Nanobody substitutions against an archaeal ACT domain-containing protein

The target is an ACT domain-containing protein from Archaea.

Target sequence: MKTVTIVTEDRVGLLADVSGILGDNRINISSISAEAHGKTSVLNIVTDNPAKAKAVLKKAGYDVSDFEMVVVRLKNKAGELARFTRELAENGVDIRNAYQFPADRGEAVFGFETSNVPKAKKVVASFS

Starting nanobody, numbered sequentially along the chain: EVQLVESGGGLVQAGGSLRLSCVASGIDVSRYLMAWYRQPPGNERDWVATILRSFTIYADSVKGRFTVSRDNAKNTLYLQMNSLEPEDTATYYCWDDRNDIWGQGTLVTVSS

All structures and effects here are computed, not measured, and come from comparing how well predicted interfaces score.

1. Problem: What does Arg53Ser in the binder's CDR2 do to the starting design? Solution: Predicted affinity falls sharply. Arg53 lies near the like-charged target Arg96, so removing it might seem helpful, yet the serine variant cannot be placed reliably on the target. The old contact does not explain this loss.

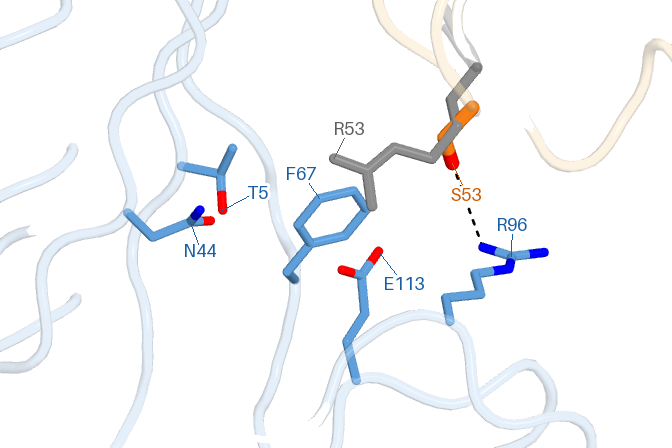
Arg53Ser near target Phe67, Arg96 and Glu113, with the old side chain gray, the new one orange and target residues blue. Throughout, dashed lines are the polar contacts of just the one model drawn; only those that persist from model to model count as bonds in the text.

2. Problem: How does Phe55Lys, also in CDR2, compare with the running best? Solution: It ranks worse. Phe55 covers a patch formed by target Thr5, Val7, Asp63, Val64 and Ser65. Lysine adds a hydrogen bond to Ser65 but leaves Thr5 and Val64, suggesting that a flexible, charged chain covers this strand surface less well.

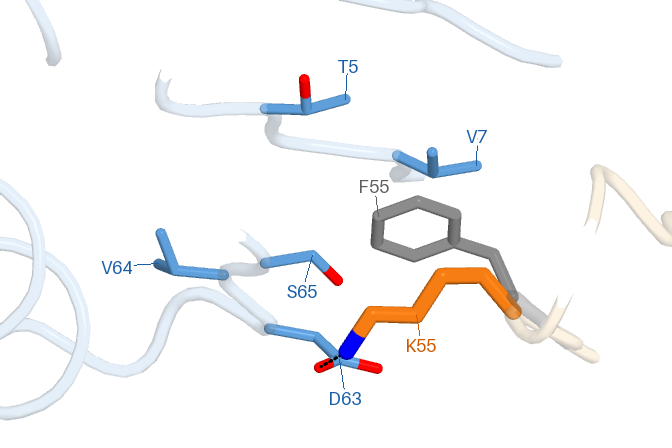
Phe55Lys beside target Thr5, Val7, Asp63, Val64 and Ser65.

3. Problem: What follows from Leu33His in the binder's CDR1? Solution: The variant ranks far worse. Leu33 rests against target His37 and Thr40, whereas histidine yields no dependable binding arrangement. A rigid, polar ring may fit poorly where the nonpolar leucine sits.

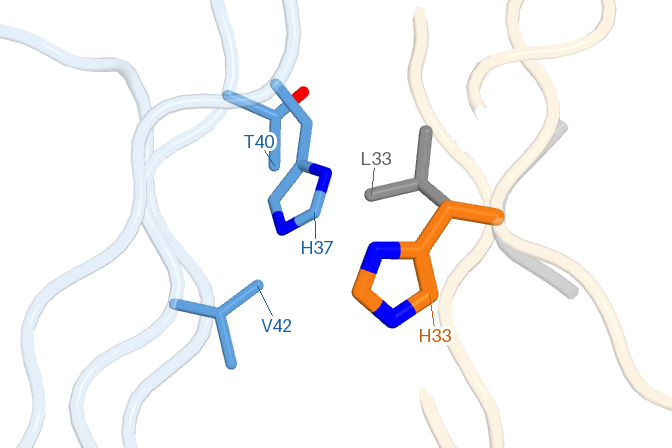
Leu33His overlaid on the earlier design's pose, with target His37, Thr40 and Val42.

4. Problem: How does Arg31Asn+Phe55Leu, spanning CDR1 and CDR2, fare? Solution: Predicted affinity falls. Binder position 31 trades a salt bridge with target Asp94 for a hydrogen bond to Arg96, while Leu55 touches the same residues as phenylalanine. The binder gains contacts at target Val7 and Asp63 but loses packing at Thr40 and Gly38. Neither substitution can be blamed alone.

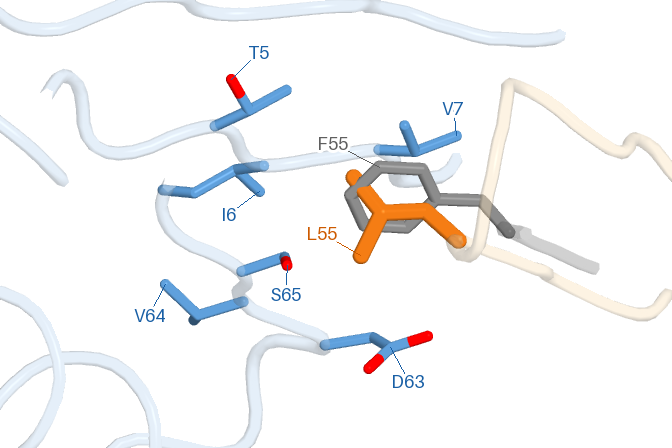
Phe55Leu beside target Thr5, Val7, Asp63, Val64 and Ser65.

5. Problem: What is the effect of Leu33Trp+Phe55Tyr on the binder? Solution: It ranks far below the running best. The modelled complex becomes too uncertain to show what replaces the packing of Leu33 on target His37 and Thr40, or of Phe55 around Val7. Both side chains grow, so crowding is possible at either site.

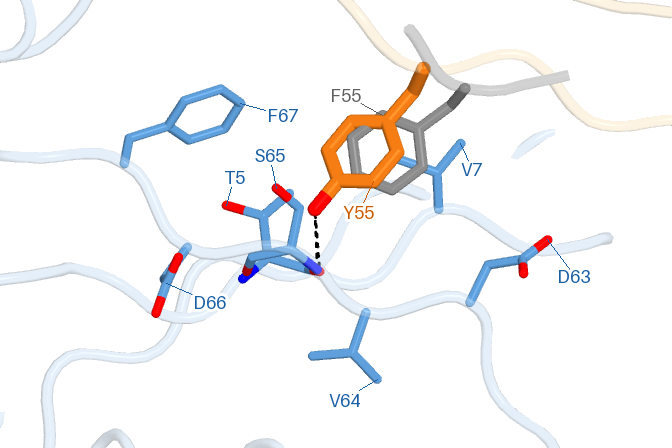
Phe55Tyr near target Thr5, Val7, Ser65 and Phe67.

6. Problem: What happens with Phe55Ser+Asp97Tyr, in CDR2 and CDR3? Solution: Predicted affinity drops steeply, and no trustworthy complex emerges. Serine removes the ring that covers the target's Val7 patch, while tyrosine replaces an aspartate that packs against and hydrogen-bonds to target His37. Either change could be responsible.

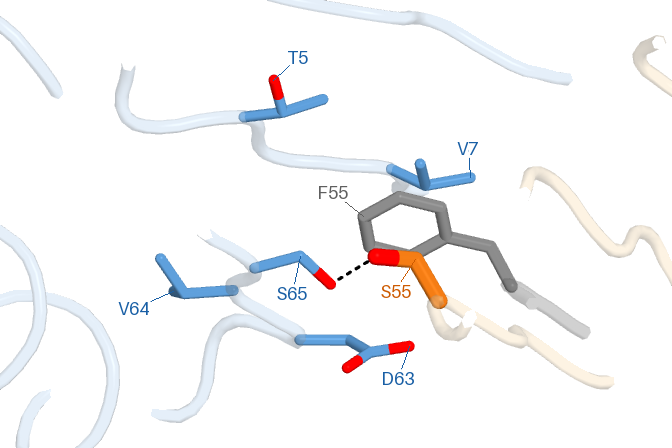
Phe55Ser with target Thr5, Val7, Asp63, Val64 and Ser65.

7. Problem: How does the binder respond to Phe55Tyr alone? Solution: It ranks worse. Tyrosine forms hydrogen bonds to target Ser65 and the Thr5 backbone, but it leaves Val64, and binder Leu52 loses target Val42. The new bonds apparently do not repay the lost packing. Since variant 5 falls further, Leu33Trp probably adds a cost of its own.

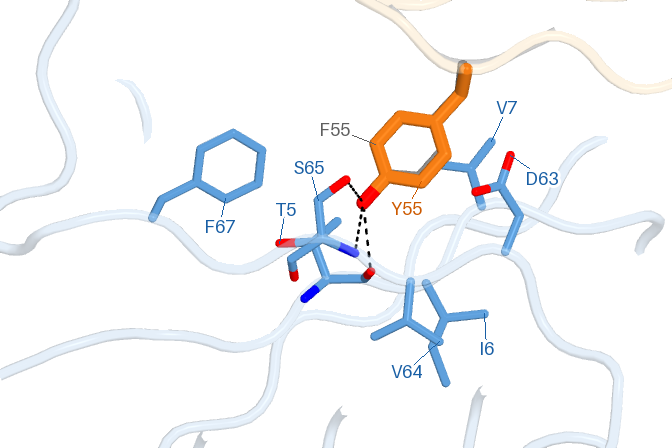
Phe55Tyr beside target Thr5, Val7, Val64 and Ser65.

8. Problem: Where does Leu33Tyr+Phe55Val rank? Solution: Far worse than the running best, with no reliable placement. Tyrosine adds bulk where Leu33 meets target His37 and Thr40, and valine shortens the side chain covering the Val7 patch. Their effects cannot be separated, although every ring tried at binder position 33 accompanies a large loss.

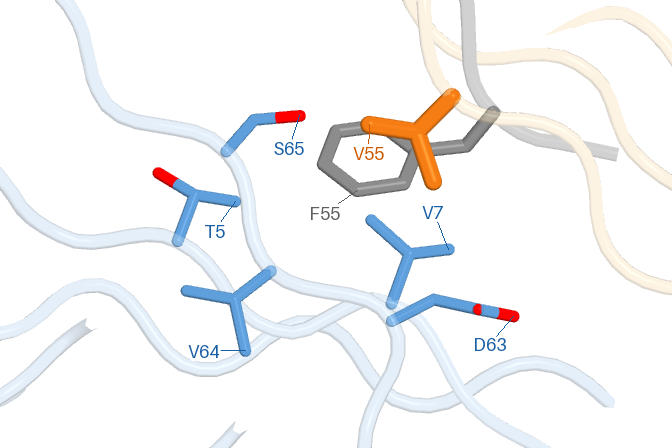
Phe55Val with target Thr5, Val7, Asp63, Val64 and Ser65.

9. Problem: What does Arg53Lys do in CDR2? Solution: Predicted affinity is essentially unchanged, and the running best keeps arginine. In place of arginine's close approach to target Arg96, lysine packs on Phe67 and forms a salt bridge with Glu113. Binder Arg31 also gains packing on target Asp94. Taken with the serine result, this suggests that position 53 needs length, positive charge or both.

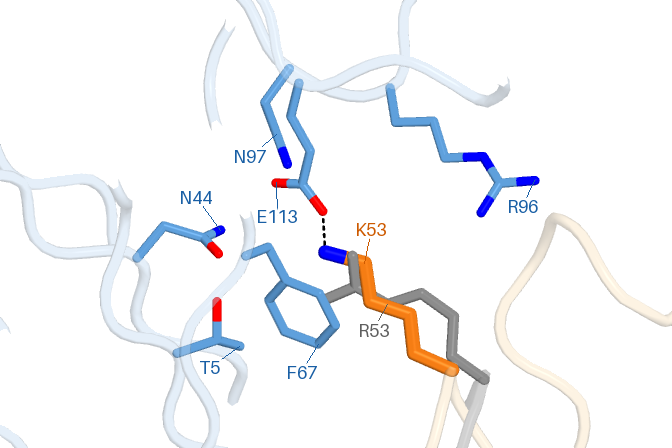
Arg53Lys among target Phe67, Arg96 and Glu113.

10. Problem: How does Ile57Tyr in CDR2 affect the design? Solution: A large fall in predicted affinity follows. Ile57 nestles against target Val7, Thr8 and Thr40, but the tyrosine variant has no well-defined position on the target. The ring may be too large for this space.

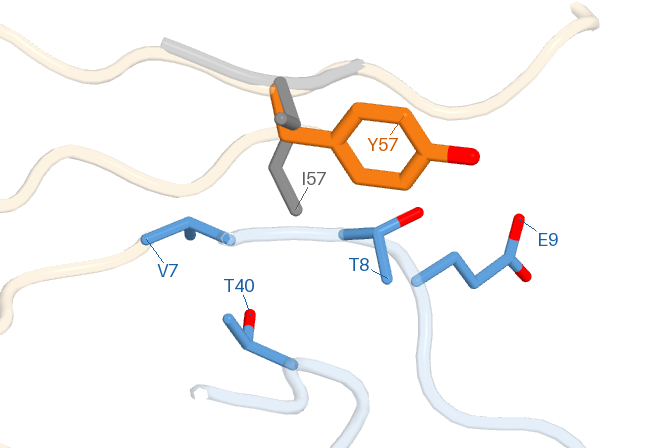
Ile57Tyr superimposed on the earlier design's pose, with target Val7, Thr8, Glu9 and Thr40.

11. Problem: And Ile57Gly, at the same binder position? Solution: This also ranks far worse, again without a credible complex. Glycine leaves no side chain to meet target Val7, Thr8 and Thr40, and it may loosen the binder's backbone. The two results suggest a site that needs a side chain of moderate size.

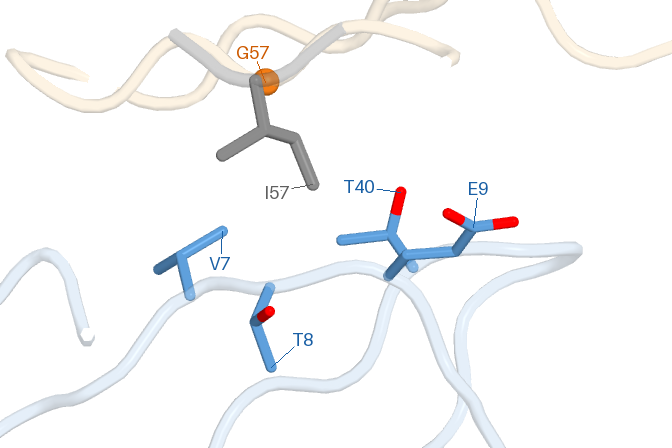
Ile57Gly overlaid on the earlier design's pose, with target Val7, Thr8, Glu9 and Thr40.

12. Problem: What comes of Phe55Pro in the binder? Solution: Predicted affinity falls heavily, and the variant's placement is uncertain. Proline lacks phenylalanine's reach across target Thr5, Val7 and Asp63 to Ser65. It also restricts the backbone, which could distort CDR2.

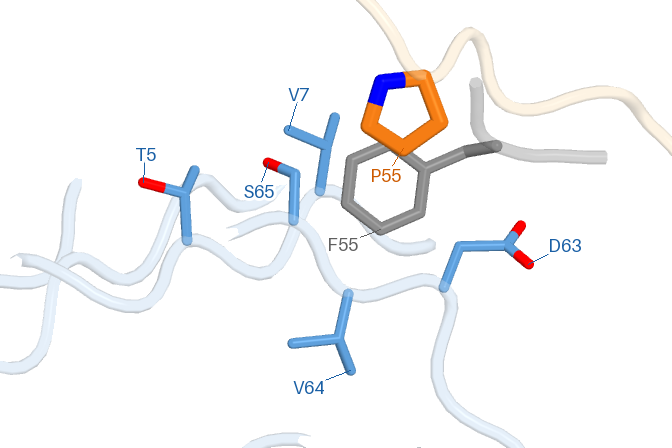
Phe55Pro near target Thr5, Val7, Asp63, Val64 and Ser65.

13. Problem: How does Leu52Asp+Phe55Ile, both in CDR2, compare? Solution: Predicted affinity rises, and this becomes the running best. Binder position 52 exchanges packing on target Val42 for a salt bridge with Arg96. Ile55 keeps hold of Thr5, Val7 and Ser65 and newly reaches Phe67. Binder Tyr32 gains a hydrogen bond and Arg98 a salt bridge to target Asp94, while binder Ile57 shifts from Thr40 to Asp63. Charge pairing and nonpolar fit may both help, but neither substitution is tested alone.

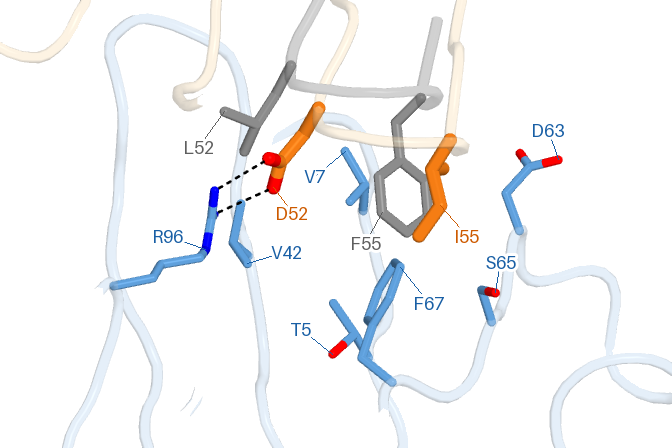
Leu52Asp+Phe55Ile with target Thr5, Val7, Val42, Ser65, Phe67 and Arg96.

14. Problem: What does Arg31Asn in CDR1 do to this running best? Solution: The variant ranks better and is carried forward. Asparagine gives up the salt bridge to target Asp94, keeps a backbone hydrogen bond to Arg96 and adds a bond to the Ser115 backbone. Binder Leu33 loses target Thr40. Arginine may be dispensable now that Tyr32 and Arg98 engage Asp94. The same substitution appears in the worse-ranked variant 4, so its partner or the background probably matters there.

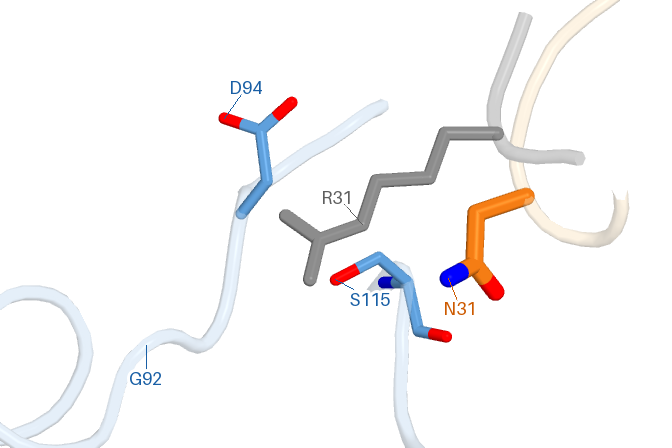
Arg31Asn near target Gly92, Asp94 and Ser115.

15. Problem: What is the result of Ile55Arg in CDR2? Solution: Predicted affinity falls far below that of the running best. Arginine hydrogen-bonds to target Ser65 and the Asp63 backbone, but of isoleucine's packing partners it keeps only Val7 and Ser65. Binder Ile57 also loses target Asp63. As with lysine and tyrosine, polar bonds seem a poor exchange for broad coverage here.

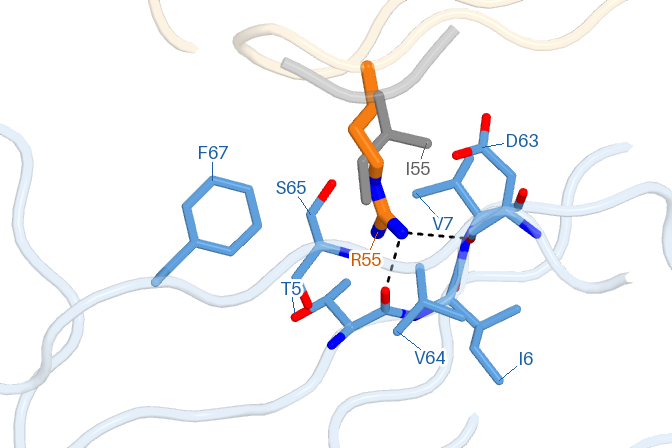
Ile55Arg beside target Thr5, Val7, Asp63, Ser65 and Phe67.

16. Problem: How does Trp95Thr in the binder's CDR3 fare? Solution: It ranks worse. Tryptophan lies against target His37, whereas threonine makes no lasting contact. Binder Asp97 retains only a backbone hydrogen bond to His37, and binder Arg98 loses its salt bridge with target Asp94. The large ring probably both covers His37 and steadies CDR3.

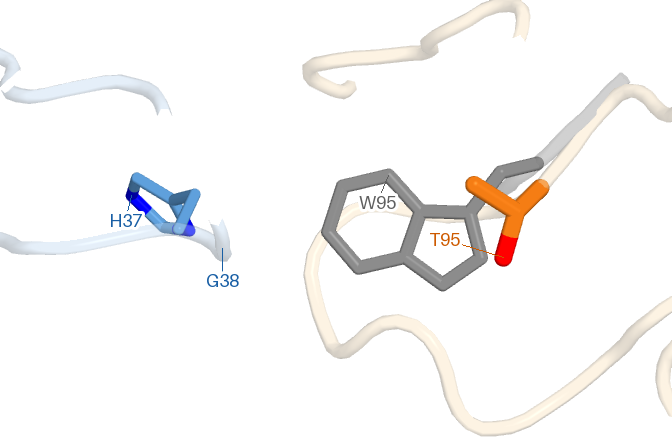
Trp95Thr with target His37 and Gly38.

17. Problem: What does Ile57Thr do in CDR2? Solution: Predicted affinity rises, making this the running best. Threonine keeps isoleucine's packing on target Val7, Thr8 and Asp63 and adds hydrogen bonds to Asp63 and the Val7 backbone. Binder Trp47 also gains a hydrogen bond to target Thr40. Unlike tyrosine or glycine, threonine preserves a compact, branched shape, which probably lets it add polar bonds without sacrificing fit.

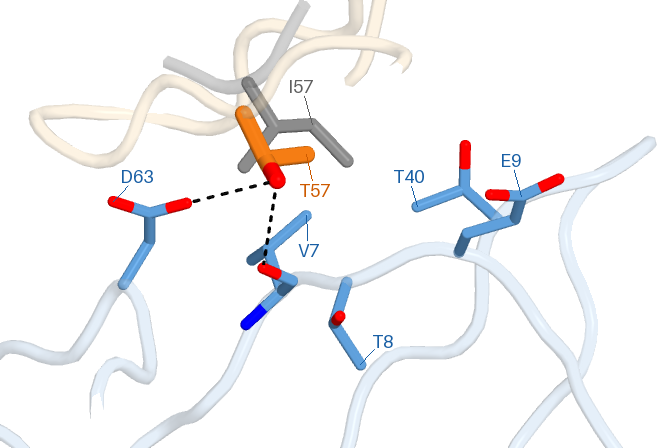
Ile57Thr among target Val7, Thr8, Thr40 and Asp63.

The best design overall carries Arg31Asn+Leu52Asp+Phe55Ile+Ile57Thr. It ranks far better than the start, and its interface is predicted with confidence.

Final sequence: EVQLVESGGGLVQAGGSLRLSCVASGIDVSNYLMAWYRQPPGNERDWVATIDRSITTYADSVKGRFTVSRDNAKNTLYLQMNSLEPEDTATYYCWDDRNDIWGQGTLVTVSS

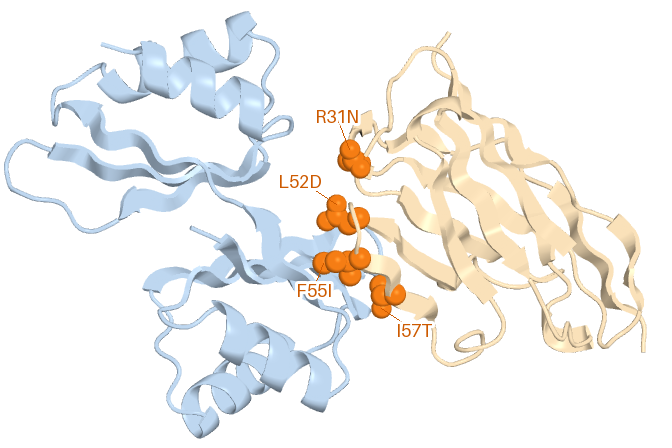
The whole final complex, with the target pale blue, the binder pale orange and side chains that differ from the start as orange spheres.

The predictions favor a binder whose CDR2 fits closely against the target's strands. Position 55 suits a nonpolar side chain spanning target Thr5, Val7, Asp63 to Ser65 and Phe67, as isoleucine does in the best design. Position 57 favors a compact threonine that both packs and hydrogen-bonds. Beside them, binder Asp52 pairs with target Arg96, while a long, positive residue at 53 reaches Phe67 and Glu113.

Around target His37, the predictions favor keeping binder Leu33 and the large ring of Trp95, with Asp97 supplying a hydrogen bond. Binder Tyr32 engages target Asp94, and asparagine is preferred to arginine at 31 once Asp52 and Ile55 are present. Framework Tyr37 and Trp47, with CDR2 Thr50, hold target Glu9, Lys39 and Thr40, though no variant tests them.

The predictions disfavor rings at binder position 33, serine at 53, tyrosine or glycine at 57, threonine at 95, and proline, tyrosine or positive charges at 55. On this target, added hydrogen bonds appear to help most when the existing packing survives.